Engineer: How does a small helical binder cover a site that mixes exposed aromatic and aliphatic side chains with acidic residues and open backbone groups? The target is an AraC effector-binding domain-containing protein.

Target sequence: MKYRIVKKRPFSIVGFKKQVPVVTEGTNPEIEAMRELLTDEVMEDLSNLADTEPFGIISVSQATTNELDEPMIDHYLGVAVSSGQTKSYDVLPVERTDWAVFEAVGQFPESLESLWHEIFTEWLPNADYVINEAIPLLWNAEDYTADTKNPVCEVWIPVTPK

Starting binder, 93 residues: GSSSAWLIFVIFQLFQIFLRFQTRKGSDEERRRDVKFLIRALQAVRDNEREDPRAREVVIAFAESIIEKMKDDGEDEEDIDRVEDLLEEVKNR

In silico complex, binder last:
């Protein structure tokens, strides 16, 4: 199984945060609505702020609860910024850590589902790294008008050396 | 995406929950929040007729691992029983 190790200084995910419900079929309409916030103007702002890996639009999801103690997801959608420049966007700080970076090539979501299966069944049991559970997983999925290229999605797993 | 796209977001969360249980990190409040999410995820898989079998298999495996750790750590028996019952429903579809 191919992967690479990336050493990262602290950075932030800069963009949008929204608490969304857990859905049981299809796509999450609240997450799809978040993607609509990425207008051409916002994308230009974010592309000017983006200055470090992971490149592109990055997703983060964290388990949470609402005011009624019901399970929810805090979902982030943004770009990686190391400069400290955030303008008025929502910000998720990411602490210094190393990352194991895995690549899925092919149609979303099937390529990412297959990658997760391999990570759990093949990589995790034999990993030479300790996973840093205090730092959330990241992934970037190309949501392009992809009329040309093999879609590439990366999964970033925070790690420390054993 | 496809009818299984919702599961990717759930799987990312279950992986992080699994890690927190494996490392014994987190407050009692965080662990209770994690258990509630696991229950919701199992209910979602139980009630969904069209999930990708491979993604479903991953959810089952995370749930089994988390339950084993809950037992080892002496978590609330009512929570353990509830998660086990849901997991059996999912497995028996």
């Amino acid at each position: 199984m191919k992967y690479r190790i990336v050493k990262k200084r602290p950075f932030s995910i800069v963009g949008f945060k929204k608490q969304v419900p857990v859905v049981t079929e299809g796509t999450n309409p609240e997450i799809e609505a978040m993607r609509e916030l990425l207008t051409d103007e916002v994308m230009e702002d974010l592309s000017n702020l983006a200055d470090t890996e992971p490149f592109g639009i990055i997703s983060v999801s964290q388990a949470t609860t609402n005011e009624l103690d019901e399970p929810m997801i805090d979902h982030y959608l943004g770009v990686a910024v190391s400069s400290g420049q955030t303008k008025s966007y929502d910000v998720l700080p990411v602490e210094r850590t190393d990352w194991a970076v895995f690549e899925a090539v092919g149609q979303f979501p099937e390529s990412l589902e297959s990658l997760w299966h391999e990570i759990f069944t093949e990589w995790l049991p034999n990993a030479d790294y300790v996973i840093n559970e205090a730092i959330p997983l990241l992934w970037n999925a190309e949501d392009y008008t992809a009329d040309t290229k093999n879609p590439v999605c990366e999964v970033w797993i925070p790690v420390t050396p054993k | 995406g496809s009818s299984s796209a919702w599961l990717i977001f759930v799987i990312f969360q279950l992986f992080q929950i699994f890690l927190r249980f494996q490392t014994r990190k987190g407050s009692d409040e965080e662990r209770r929040r994690d258990v509630k999410f696991l229950i919701r995820a199992l209910q979602a898989v139980r009630d969904n007729e069209r999930e990708d079998p491979r993604a479903r298999e991953v959810v089952i495996a995370f749930a089994e691992s988390i339950i084993e750790k809950m037992k080892d750590d002496g978590e609330d028996e009512e929570d353990i029983d509830r998660v086990e019952d849901l997991l059996e429903e999912v497995k028996n579809r």

Analyst: It has to bury the greasy parts without stranding the polar ones. All structures and binding outcomes here come from computation, not measurement.

Engineer: The first round edits the binder with Asp28Pro, in helix 2, where the aspartate has no lasting target contact.

Analyst: Predicted affinity is essentially unchanged. Proline also stays clear of the target, and the starting design remains the running best.

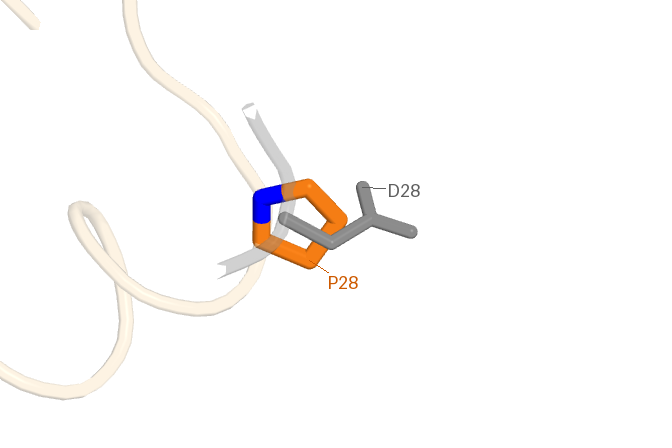
Asp28Pro, with no target residue near enough to draw; close-ups show old side chains gray, new ones orange and target residues blue. Dashes in these pictures mark polar contacts in a single prediction; the text counts only contacts that most of the models share.

Engineer: What about Ile8Met+Lys36Asn? Ile8, in helix 1, rests on target Phe108 and Leu112; Lys36, in helix 2, forms a salt bridge with target Asp69.

Analyst: Predicted affinity decreases sharply, and the pair is dropped. The binder cannot be placed reliably, so neither edit can be singled out.

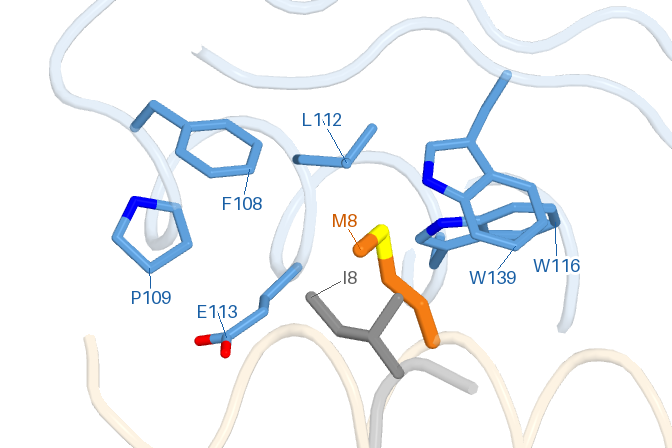
Ile8Met, with target Phe108, Leu112 and Trp116.

Engineer: And Asp47Asn+Ala61Leu? Asp47, in helix 2, makes no regular contact, while Ala61, in helix 3, meets target Phe120.

Analyst: This is predicted to stabilize the complex and becomes the running best. Asn47 stays off the target, Leu61 lies against Phe120, and binder Phe15 now reaches that ring too. Fuller hydrophobic cover may help, though the edits are not separated.

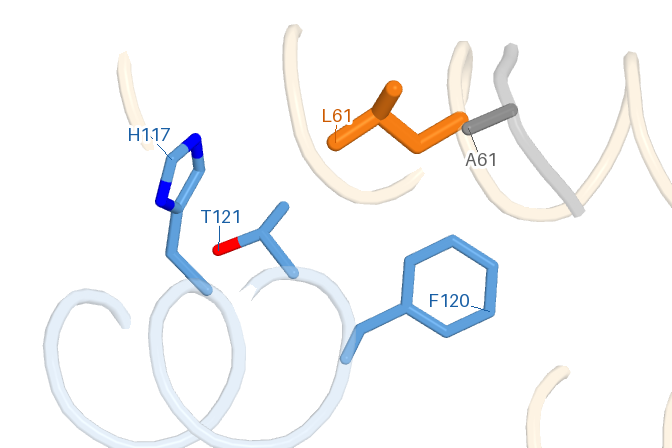
Ala61Leu, with target His117, Phe120 and Thr121.

Engineer: What does Ala5Gln do? That helix 1 alanine has no stable partner on the target.

Analyst: It is predicted to be harmless, but is not kept. Glutamine reaches target Thr27 and Phe108 without evident benefit.

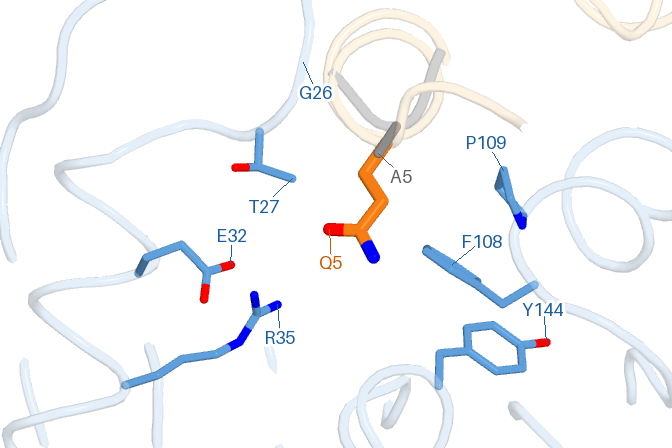
Ala5Gln, with target Thr27, Phe108 and Pro109.

Engineer: Consider Phe9Lys+Phe15Tyr, both in helix 1. Phe9 touches target Ile31, His75 and Trp139; Phe15 sits among target Trp116, Phe120, Leu124, Ile131 and Leu137.

Analyst: The pair is predicted to destabilize the complex severely and is discarded. No trustworthy binding arrangement emerges. Burying either a charge or a hydroxyl in these largely nonpolar spots could be costly.

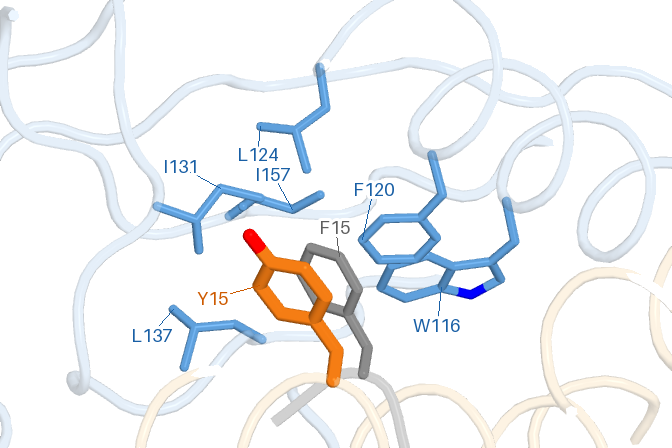
Phe15Tyr, with target Trp116, Phe120, Leu124 and Ile131.

Engineer: How about Trp6Val+Arg20Phe, also in helix 1? Trp6 lies along the target loop from Val23 to Gly26; Arg20 has no steady contact.

Analyst: That is expected to reduce affinity, so it is set aside. Val6 retains only Val23, Phe20 finds no partner, and binder Phe9 and Phe12 lose target Trp139. Helix 1 may sit less well, through either edit.

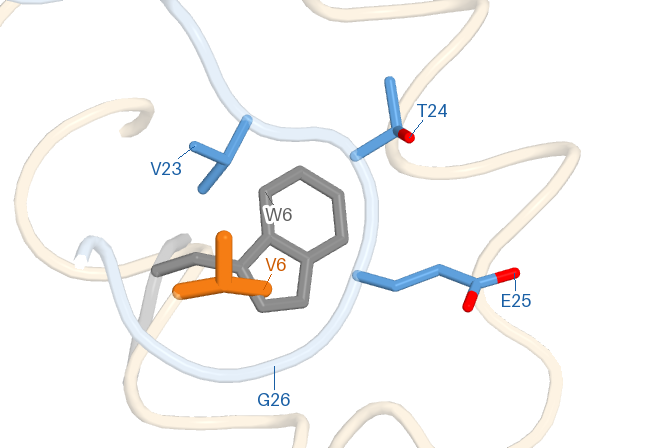
Trp6Val, with target Val23, Thr24, Glu25 and Gly26.

Engineer: What happens with Leu61Tyr, where leucine covers target Phe120?

Analyst: It is inferior by the score, and leucine stays. Tyrosine holds no steady target contact, perhaps because its larger, rigid ring cannot fit where alanine and leucine do.

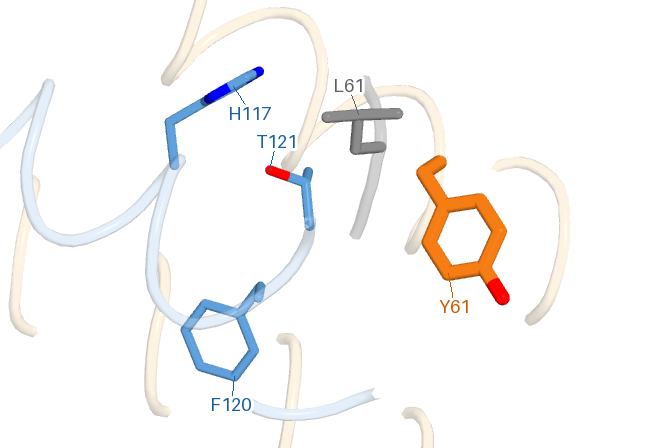
Leu61Tyr, with target His117, Phe120 and Thr121.

Engineer: And Ala5Ser, replacing the alanine that makes no lasting contact?

Analyst: Predicted affinity increases, giving a new running best. Serine only grazes target Gly26, Thr27 and Phe108, while binder Phe12 gains target Leu112 and other contacts lapse. These shifts do not clearly explain the gain.

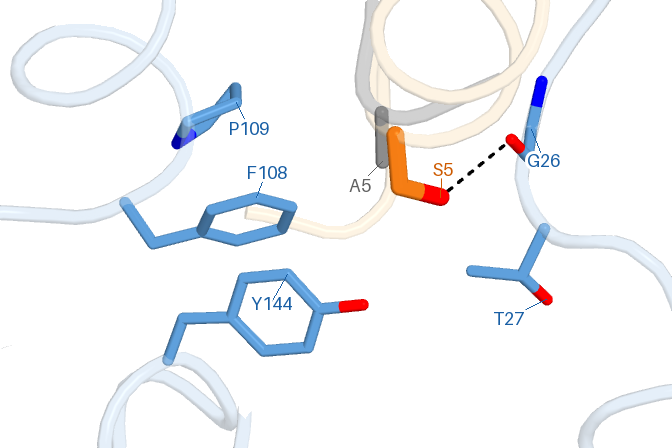
Ala5Ser, with target Gly26, Thr27 and Phe108.

Engineer: Take Phe12Glu. This helix 1 ring nestles among target Leu112, Trp116, Leu137, Trp139 and Val155.

Analyst: Predicted affinity holds about level, and the edit is not adopted. Glutamate keeps only Trp116, but binder Ile8 gains target Trp139 and Phe15 gains target Ile119 and Phe120, possibly compensating.

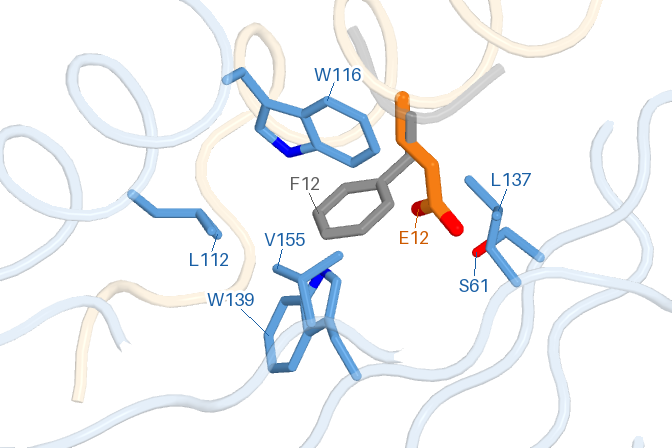
Phe12Glu, with target Trp116, Leu137 and Trp139.

Engineer: What of Arg40Ser+Asn48Lys? Arg40, in helix 2, hydrogen-bonds to the backbone of target Val22, and loop residue Asn48 to that of target Thr24.

Analyst: The pair is predicted to be harmful and is left behind. Lys48 preserves the Thr24 bond and touches target Glu25, but Ser40 merely brushes target Pro71. Arginine's lost reach may matter, though that edit is not isolated.

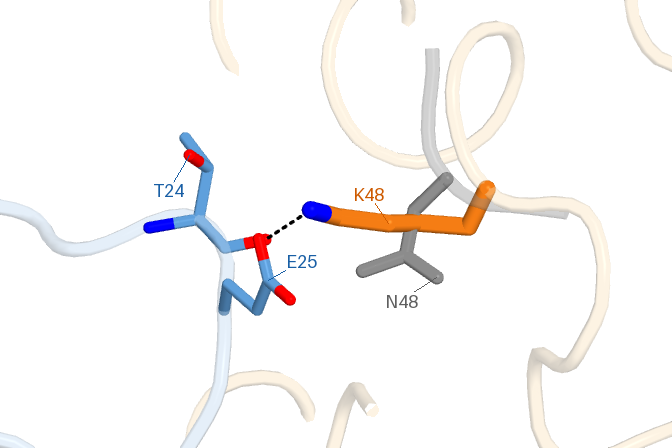
Asn48Lys, with target Thr24 and Glu25.

Engineer: And Phe62Ile, in helix 3, where the ring leans on target Phe120?

Analyst: It is about equal by the score, so Phe62 remains. Isoleucine also meets Phe120, suggesting that nonpolar bulk suffices without aromaticity.

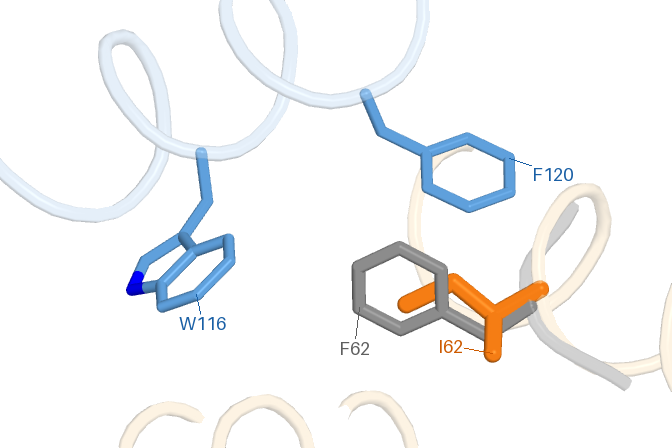
Phe62Ile, with target Trp116 and Phe120.

Engineer: How does Ser5Gln+Trp6Ser fare? Ser5 skims target Gly26, Thr27 and Phe108. Trp6 spans target Val23 to Gly26, with a backbone hydrogen bond to Gly26.

Analyst: It is expected to enhance affinity and becomes the running best. Gln5 meets target Pro109. Ser6 keeps the backbone bond and adds another to Gly26, and binder Leu7 reaches target Thr24. A small polar residue may suit this loop, where valine offers no side-chain hydrogen bond, but the credit is shared.

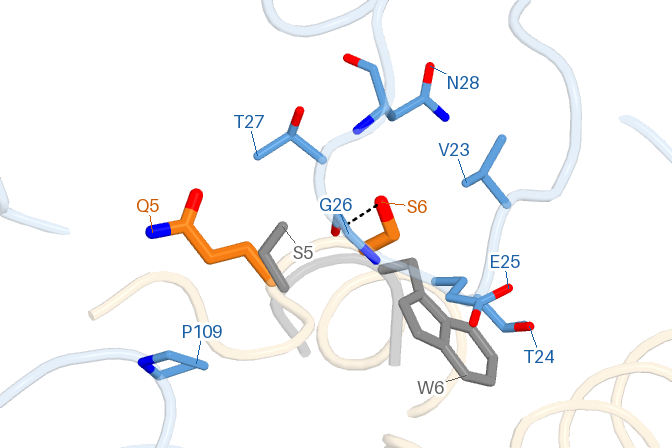
Ser5Gln+Trp6Ser, with the target loop from Val23 to Asn28 and Pro109.

Engineer: What about Phe12Glu+Ser65His? Phe12 contacts target Trp116, Leu137, Trp139 and Val155; Ser65, in helix 3, just reaches target Phe120.

Analyst: The result is superior by the score, and both edits carry forward. Glu12 touches Trp116 and now hydrogen-bonds to Trp139 and the backbone of target Ser61, while His65 lies against Phe120. Glutamate alone made no difference earlier, so histidine or the changed surroundings may contribute.

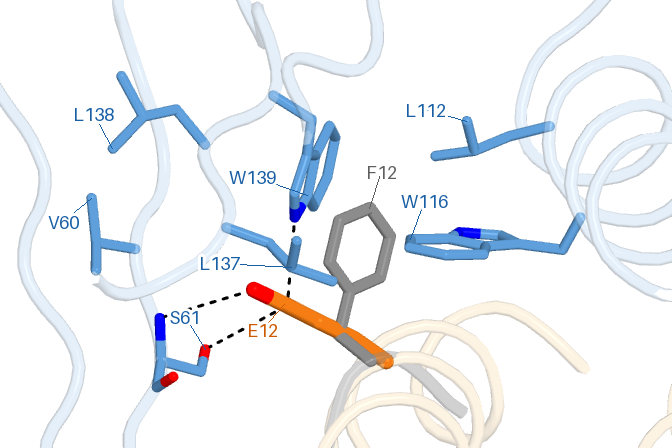
Phe12Glu, with target Ser61, Trp116 and Trp139.

Engineer: Then Glu12Leu, replacing the glutamate that bonds to target Ser61 and Trp139 and touches Trp116?

Analyst: Predicted affinity decreases steeply, so Glu12 stays. Leucine keeps Trp116 but loses the hydrogen bonds. It plausibly offers neither glutamate's polar anchoring nor phenylalanine's broad packing.

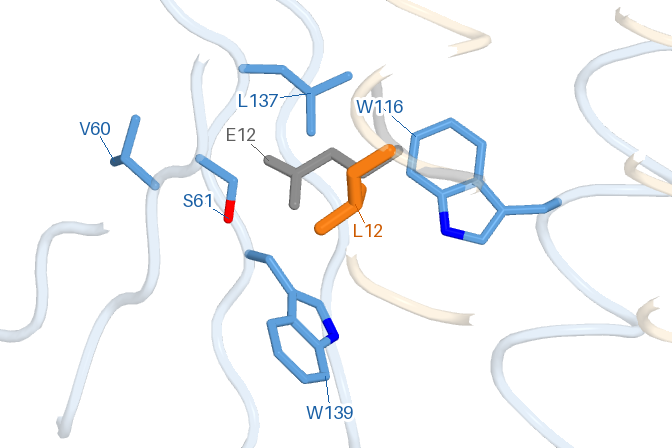
Glu12Leu, with target Ser61, Trp116 and Trp139.

Engineer: And Phe9Leu, where the ring contacts target Ile31, His75 and Trp139?

Analyst: It is predicted to be helpful and joins the running best. Leucine keeps His75 and Trp139 and trades Ile31 for target Ile73. Binder Ser2 now touches Ile31 and hydrogen-bonds to target Asn28 and Glu32. A smaller nonpolar side chain may let the start of helix 1 settle differently.

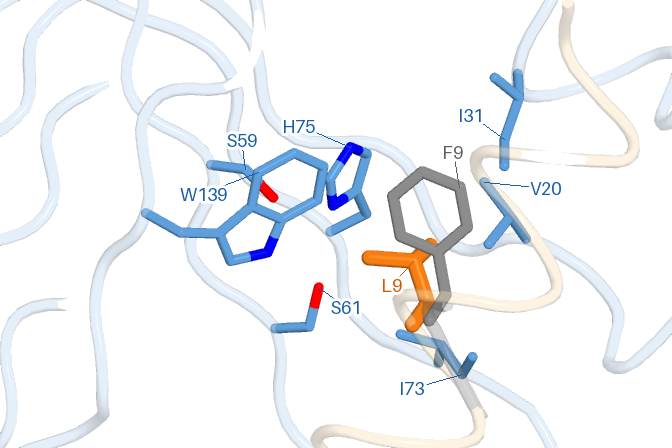
Phe9Leu, with target Ile31, Ile73, His75 and Trp139.

Engineer: What does Val35Ile+Lys36Ile do in helix 2? Val35 lacks a regular target contact, and Lys36 pairs with target Asp69.

Analyst: Predicted affinity hardly moves, and the pair is not retained. Ile35 stays off the target, while Ile36 exchanges the salt bridge for contact with target Pro71. The bridge seems replaceable, which casts some suspicion on Met8 in the earlier Ile8Met+Lys36Asn pair.

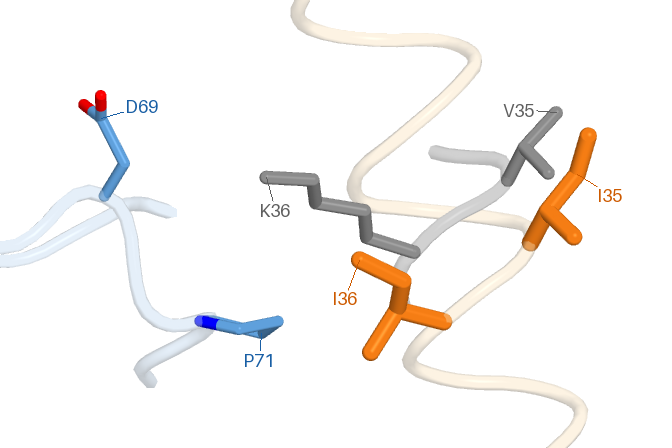
Val35Ile+Lys36Ile, with target Asp69 and Pro71.

Engineer: Which design is best overall?

Analyst: The one from the Phe9Leu round, carrying Ala5Gln+Trp6Ser+Phe9Leu+Phe12Glu+Asp47Asn+Ala61Leu+Ser65His relative to the start. It is far superior by the score, with a confidently modelled interface.

Final binder: GSSSQSLILVIEQLFQIFLRFQTRKGSDEERRRDVKFLIRALQAVRNNEREDPRAREVVILFAEHIIEKMKDDGEDEEDIDRVEDLLEEVKNR

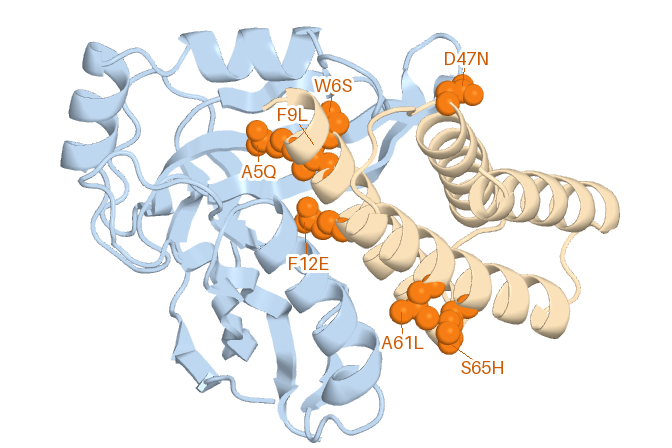
The final complex, with the target pale blue, the binder pale orange and side chains that differ from the start as orange spheres.

Engineer: So what does this target want from a binder?

Analyst: The predictions favor a nonpolar face on helix 1: Ile8 against target Phe108 and Leu112, Leu9 beside target Ile73, His75 and Trp139, and Phe15 in the patch around target Trp116 and Leu137. Helix 3 covers target Phe120 with Leu61, His65, and phenylalanine or isoleucine at 62.

They also favor polar groups that find partners. Binder Glu12 bonds to target Trp139 and Gln13 to the backbone of target Ser61 and Ala63, while Ser6 and Asn48 hold the target loop around Val23 and Thr24.

They disfavor leucine at binder position 12 and tyrosine at 61. Phe9Lys+Phe15Tyr, Ile8Met+Lys36Asn, Trp6Val+Arg20Phe and Arg40Ser+Asn48Lys are also combinations to avoid, although the responsible edit in each remains uncertain.